Engineer: The target is the YaaC-like protein from Jeotgalibacillus.

Target sequence: MTSDFIWQHYLPLYAKHHVTQVLFTRYTAAGITHSEQLAIEKAPALCAHIEHAELFYQQAAHSTVFIQPVLQFYGMIHLFKAAIMMKDPFHPEKTNQLAHGVSSRKIKKKHYTFLEDTVKIQKHGLYTTFSEKLLHCSPRMITCDMHQLFNSLHDPCPSLHNMQTHYLILYSLSMLARYETEWWHRCMTYKETTDYPVIKSFLTYAAHQVPDGMRVFLLD

Starting binder sequence: GEDESEEDKEKKKERALRAILNIMKAFYKAFRKNGFSKKEALKEIEKLFKKAGLSDYFDLFLKELEEE

A model of the two together, with the target as the first chain:
């Protein structure tokens, strides 16, 4: 519902001529040589990232919670890539920039809950590139506690931007949905633990907050 | 793998409730930022609690929101 309204703000980024002008302006201001040629070359790819992002979010809104984390995470990846392209027409320059930039652990506990889980920020990858290019910070290789990430959704954490927090949570959920099949199936089917309402509430919120929060990087 | 203590079970429930309340407060702020009145935003949040099967916690949410 509110997500459809938010995506209307992205409509100018579907127009290749408009995107060319936006990229030309940004590349010129950044001192990038051949900025007009690069803007012409990159505009179609940026438009494609925006449309793919919206398609993933539309599919997530019309799918079950079983696959919503995977769809939302891939949509967010496209928004991150578009934001990086606004700053750096040469990305990716290295193969290690193609990874997600985060990692998670397999479930090893009998009484595992999602909020007890952790996610580790890596030295290289999409998370790291976005942090450096858009947030002007070099993220530390640290392990983040999931419950503290959830706390920062309301009480902002000084060390993490709101979009970094969403990326970390969505990555973790996408990994559960993809690779912890028995646990994920039980959680989403039987709804007998507190994990289900936590995860469902977050996915409902993130469907709104990710496209809304990314506007500052793409539309301002 | 041991059986889970009653203390551990209670800690997990408290963390889950806290996470949900924090999400709903963030949602409330997002509605308000997007032009919803207090009444309109609270009506939408109540629907979210109901859909999540957590209607009993809406009054706690309201109490905490007013205490800010």
């Amino acid at each position: 519902m509110t997500s459809d309204f938010i995506w209307q703000h992205y409509l100018p980024l579907y127009a290749k001529h408009h995107v060319t002008q936006v990229l030309f302006t940004r590349y010129t201001a950044a001192g990038i040589t051949h900025s007009e040629q690069l803007a012409i070359e990159k505009a179609p790819a940026l438009c494609a990232h925006i449309e793919h992002a919206e398609l993933f979010y539309q599919q997530a809104a019309h799918s079950t919670v079983f696959i919503q984390p995977v769809l939302q995470f891939y949509g967010m990846i496209h928004l991150f890539k578009a934001a990086i392209m606004m700053k750096d027409p040469f990305h990716p320059e290295k193969t290690n920039q193609l990874a997600h930039g985060v990692s998670s652990r397999k479930i090893k506990k009998k009484h595992y809950t999602f909020l007890e889980d952790t996610v580790k920020i890596q030295k290289h990858g999409l998370y790291t590139t976005f942090s450096e290019k858009l947030l002007h910070c070099s993220p530390r290789m640290i392990t983040c506690d999931m419950h503290q990430l959830f706390n920062s959704l309301h009480d902002p954490c000084p060390s993490l931007h709101n979009m970094q927090t969403h990326y970390l949570i969505l990555y973790s959920l996408s990994m559960l949905a993809r690779y912890e099949t028995e646990w994920w199936h039980r959680c989403m089917t039987y709804k007998e633990t507190t994990d289900y309402p936590v995860i469902k509430s977050f996915l409902t919120y993130a469907a709104h907050q990710v496209p809304d929060g990314m506007r500052v990087f793409l539309l301002d | 793998g041991e059986d889970e203590s009653e203390e551990d079970k209670e800690k997990k429930k408290e963390r889950a409730l806290r996470a949900i309340l924090n999400i709903m407060k963030a949602f409330y702020k997002a509605f308000r930022k997007n032009g919803f009145s207090k009444k309109e935003a609270l009506k939408e949040i109540e629907k979210l609690f109901k859909k999540a099967g957590l209607s009993d916690y809406f009054d706690l949410f309201l109490k905490e929101l007013e205490e800010e």

Analyst: All structures and binding changes here are computed predictions, not measurements.

Engineer: The first trial makes the swaps N34K+E68Q in the starting binder. What happens?

Analyst: It is a poorer predicted binder, so the start remains the reference. In the binder's first helix, N34 only grazes target F5, H208 and D212. K34 reaches target M1 and forms a salt bridge with D212, but lies near the positive R215, which may offset that attraction. Loop position 68 brushes target H154 either way.

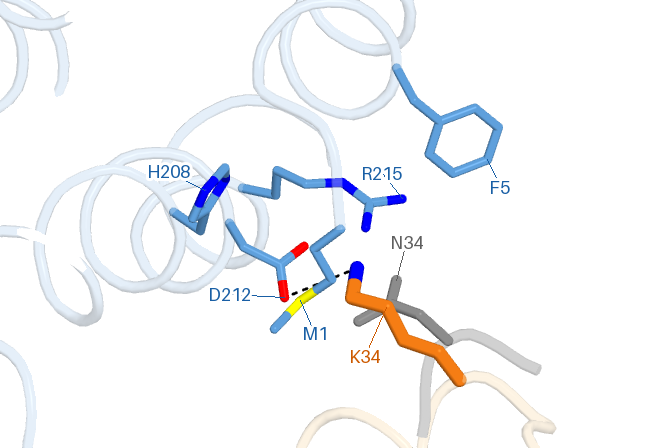
N34K beside target M1, F5, H208, D212 and R215, with the old side chain gray, the new one orange and target residues blue. Each close-up shows one of several predicted models, with close polar atoms joined by dashes; some don't hold up in repeat predictions, and the text doesn't count them.

Engineer: What about E4D+K12Y?

Analyst: The modelled interface deteriorates. Binder K12, in helix 1, hydrogen-bonds to the target's H111 backbone, rests against T113 and pairs with E116. Tyrosine contacts target T113, L115 and E116 and bonds to D195, but gives up the salt bridge and backbone bond. The shorter D4 hardly reaches target H111, and binder E2 loses its bond there, suggesting a looser hold on this target loop.

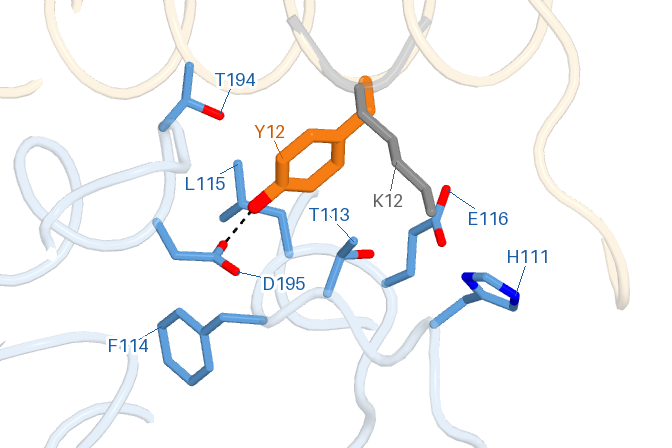
K12Y among target H111, T113, L115, E116 and D195.

Engineer: How does E10M+R15K+F36Y fare?

Analyst: Predicted affinity is much lower. Binder position 10 has no lasting contact either way, K15 lies against target H147 as arginine does, and Y36, in a loop, adds a hydrogen bond to the target's M1 backbone. These contacts do not explain the drop.

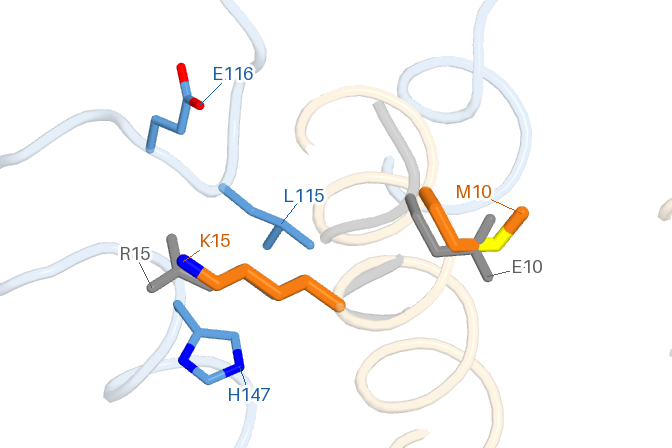
R15K and E10M with target L115, E116 and H147.

Engineer: And A16M+A19V+N22Y?

Analyst: That is predicted to impair binding severely. Along the reference's helix 1, A16 meets target T194, A19 fits against target L115 and F150, and N22 bonds to target N151 while touching H154. The variant cannot be placed reliably, so its contacts are unknown. All three side chains grow, and crowding is one possible cause.

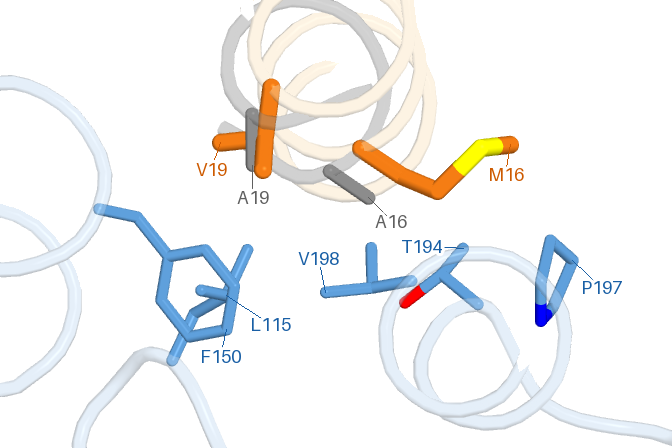
A19V and A16M with target L115, F150, T194, P197 and V198.

Engineer: What does A19S+K29S+K51I do?

Analyst: It gives a far poorer predicted binder, again without a trustworthy placement. Serine brings a hydroxyl to a position facing the target's nonpolar L115 and F150, where burial could be costly. Binder K29, which leans on target H154, is also shortened, while K51 in helix 2 has no stable contact to lose.

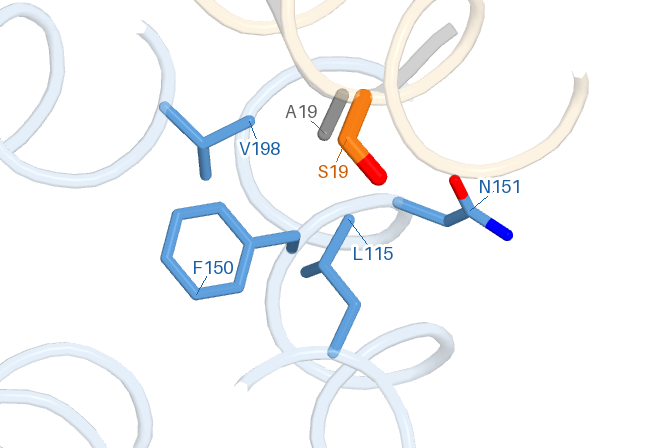
A19S with target L115, F150, N151 and V198.

Engineer: Next is K13E+K25R+N34H.

Analyst: It is far inferior by the score. Binder position 13 still skims target T194, R25 keeps the contact with target H154, and H34 bonds to target D212. Binder A26 and K29 also gain interactions with target H154, and K29 pairs with target D155. Nothing in these added contacts accounts for the decline.

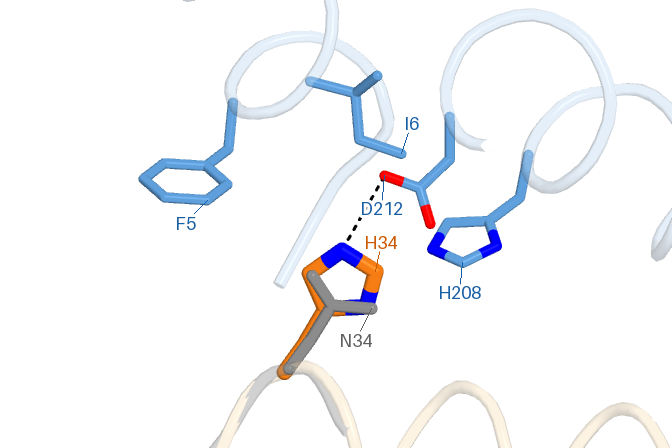
N34H with target F5, I6, H208 and D212.

Engineer: What comes of R18D+F27Q+F31M?

Analyst: The modelled interface improves, and this becomes the reference. In helix 1, F27 lies against target T204 and Y205. Glutamine keeps the Y205 contact and hydrogen-bonds to target H208, so an amide may suit this partly polar patch. M31 gains contact with target M1, while D18 gives up a faint touch on target N151. No single swap can take the credit.

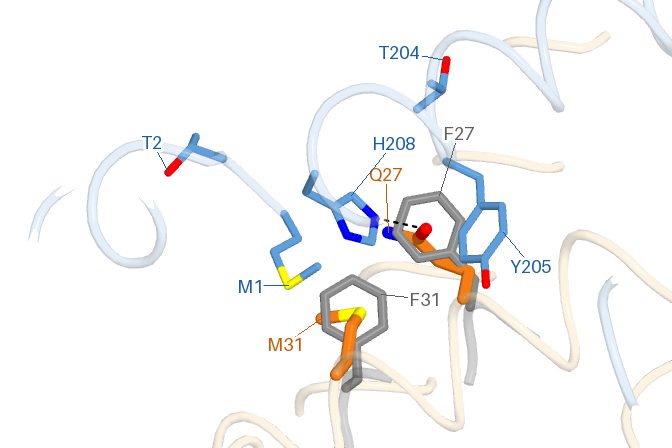
F27Q and F31M with target M1, T2, T204, Y205 and H208.

Engineer: From there, what about A19Y+Q27F?

Analyst: Predicted affinity is much lower. Y19 retains target L115 and F150 and adds a hydrogen bond to H147, while F27 touches target H208 but cannot keep glutamine's bond. Farther away, binder E4 and K12 lose contacts with the target loop carrying H111 and T113. The bulky tyrosine may shift the helix.

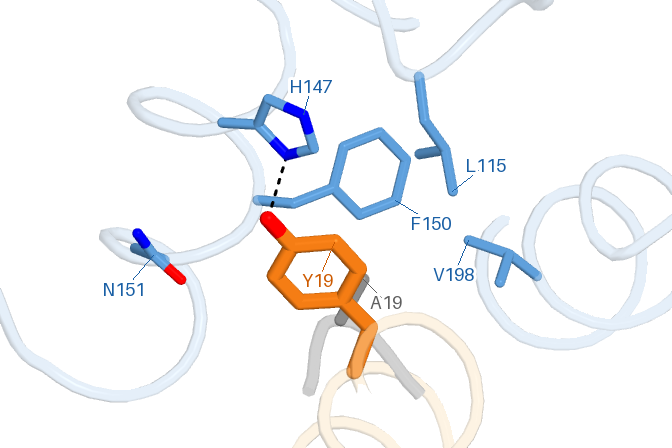
A19Y with target L115, H147, F150, N151 and V198.

Engineer: How does K12L+L54I compare?

Analyst: It is a much poorer predicted binder. L12 touches target E116, but has no amine to pair with it or bond to the H111 backbone, and the T113 contact goes too. In binder helix 3, I54 loses a marginal contact with target P197. Losing lysine's polar interactions seems the likelier cause.

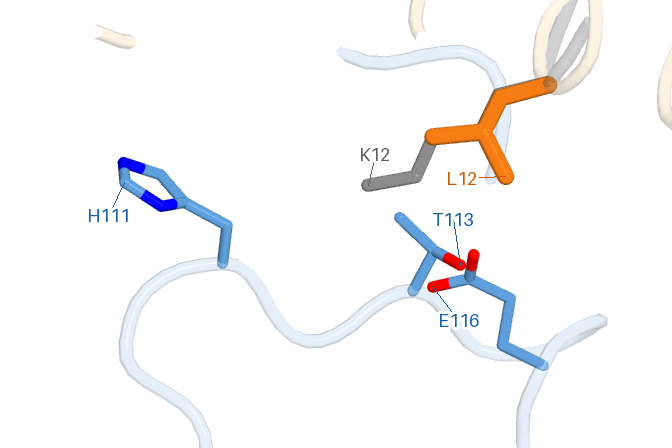
K12L with target H111, T113 and E116.

Engineer: And K12T+N22R?

Analyst: The modelled interface deteriorates sharply. R22 keeps asparagine's contact with target H154, bonds to N151 and forms a salt bridge with D155, and binder D3 pairs with target K110. However, T12 only brushes target T113 and T194. Threonine is probably too short to replace lysine's links to target H111 and E116.

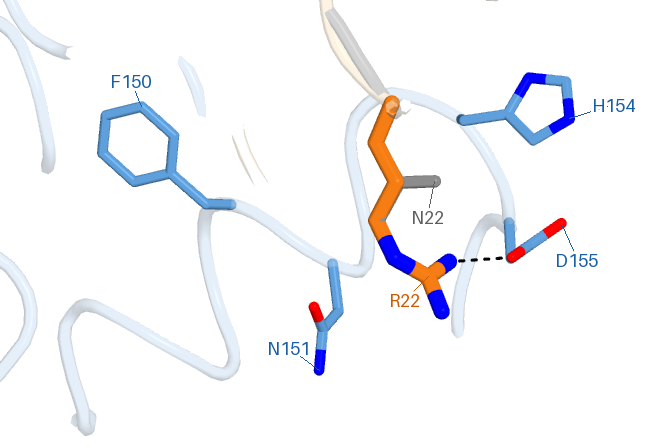
N22R with target F150, N151, H154 and D155.

Engineer: What happens with F36Y+K47R?

Analyst: This is a better predicted binder and the new reference. Either ring at binder position 36 rests on target M1, and neither residue at 47, in helix 2, engages the target consistently, so the contacts leave the gain unexplained. F36Y also appears in the unfavorable trial with E10M+R15K, so its own contribution is uncertain.

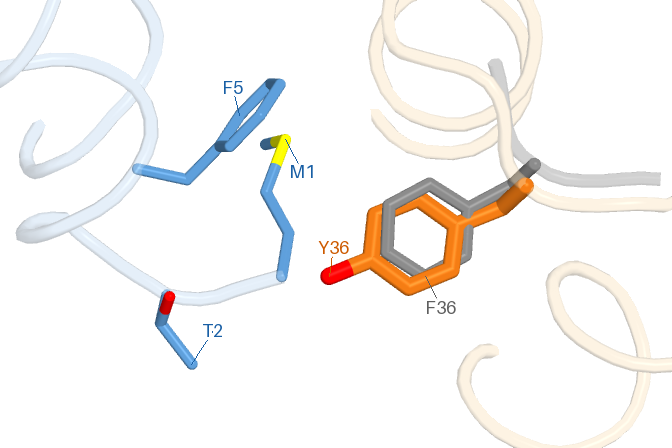
F36Y with target M1, T2 and F5.

Engineer: How about A19W+I23Y+A26M?

Analyst: It is far inferior by the score, and no dependable bound arrangement emerges. In the reference, I23 nestles among target F150, S201, F202 and Y205, flanked by A19 against target L115 and F150, and A26 against target Y205. Enlarging three successive turns of this helix face plausibly overfills a close fit.

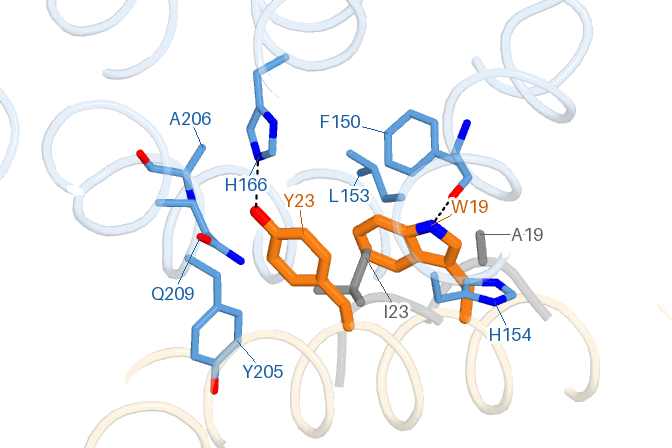
I23Y and A19W with target F150, L153, H154, Y205 and Q209.

Engineer: What does E2D+L48K give?

Analyst: It is predicted to impair binding. In the binder's opening loop, D2 preserves the backbone hydrogen bond to target H111, and position 48 in helix 2 still scarcely reaches target T204. Elsewhere, binder N34 loses a bond it makes to target D212 in the reference. That may contribute, but the swapped residues' own contacts offer no explanation.

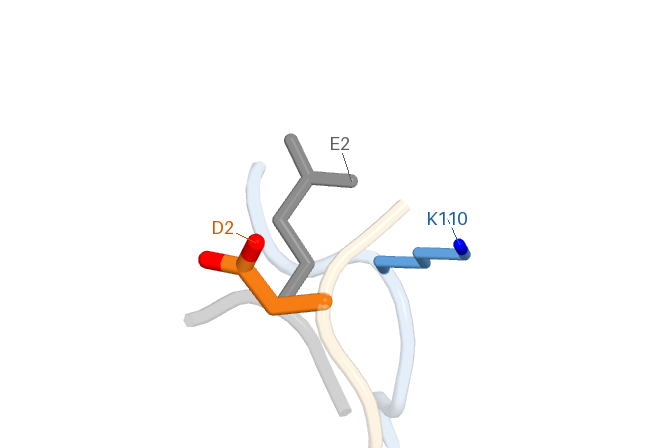
E2D with target K110.

Engineer: And A26G+Y36F?

Analyst: Predicted affinity is far lower. Glycine removes the methyl group that meets target Y205, leaving only glancing contact there and with H154, and it may also destabilize helix 1. Binder N22 loses its bond to target N151. F36 keeps target M1 and adds F5, so the visible losses point toward A26G without isolating it.

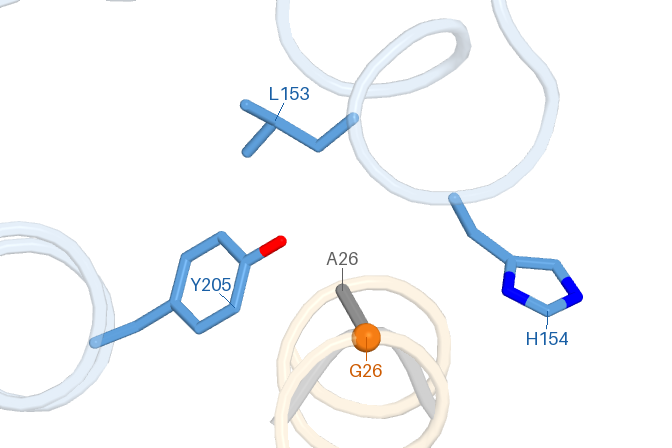
A26G with target L153, H154 and Y205.

Engineer: What follows from K25T+L48S?

Analyst: The modelled interface deteriorates markedly. T25 still meets target H154, and S48, like leucine, just grazes target T204. Binder A52 gains contact with target P197, but binder N22 and E68 lose their hydrogen bonds to target N151 and H154, respectively. The harm may therefore be indirect, through altered seating of the helices.

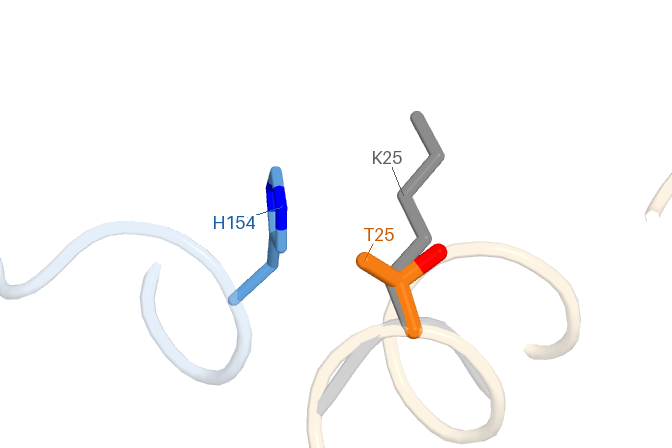
K25T with target H154.

Engineer: How does D18R+A30S fare?

Analyst: It is predicted to improve binding and becomes the reference. The restored R18 lightly touches target N151, where aspartate has no lasting contact. In helix 1, A30 skims target M1, Y205 and Q209, whereas serine skims Y205, H208, Q209 and D212. A small hydroxyl may suit those polar neighbors, but such faint contacts cannot establish the cause.

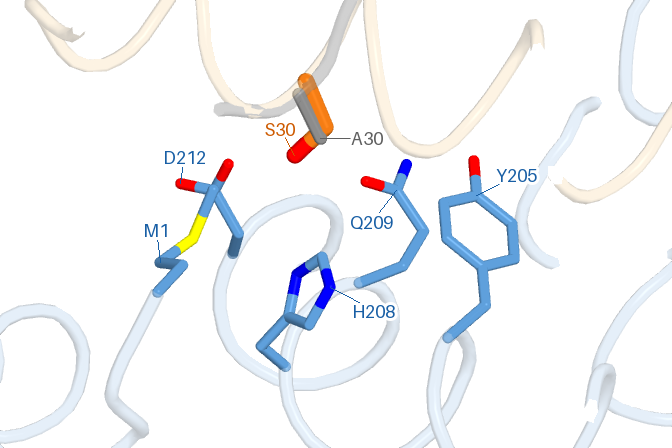
A30S with target M1, Y205, H208, Q209 and D212.

Engineer: Which design is best overall?

Analyst: This reference, a far better predicted binder than the start, with a confidently modelled interface. It carries F27Q+A30S+F31M+F36Y+K47R, with position 18 back to arginine.

Final binder sequence: GEDESEEDKEKKKERALRAILNIMKAQYKSMRKNGYSKKEALKEIERLFKKAGLSDYFDLFLKELEEE

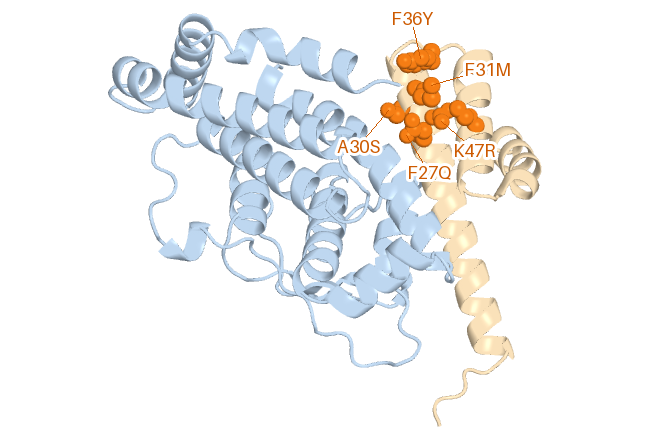
The final complex, with the target pale blue, the binder pale orange and side chains that differ from the start as orange spheres.

Engineer: So what does this target want from a binder?

Analyst: The predictions favor a helix with a compact nonpolar face. That means alanine at binder positions 16, 19 and 26, I20 against target P197 and V198, and I23 among the target's aromatic F150, F202 and Y205.

Around that face, they favor polar side chains with suitable reach. Binder K12, E2 and E4 hold the target loop around H111, and binder R15 meets target H147. The binder's amides N22, Q27 and N34 bond to target N151, H208 and D212, respectively, while binder K25, K29 and E68 surround target H154. Binder S30, M31, Y36 and R47 accompany gains but make no firm contacts in the final model.

The predictions disfavor designs that enlarge the nonpolar face, replace A19 or K12, or put glycine at 26, though each of those swaps comes with others. They also caution against trusting an extra hydrogen bond or salt bridge, since several designs gain one and still have lower predicted affinity.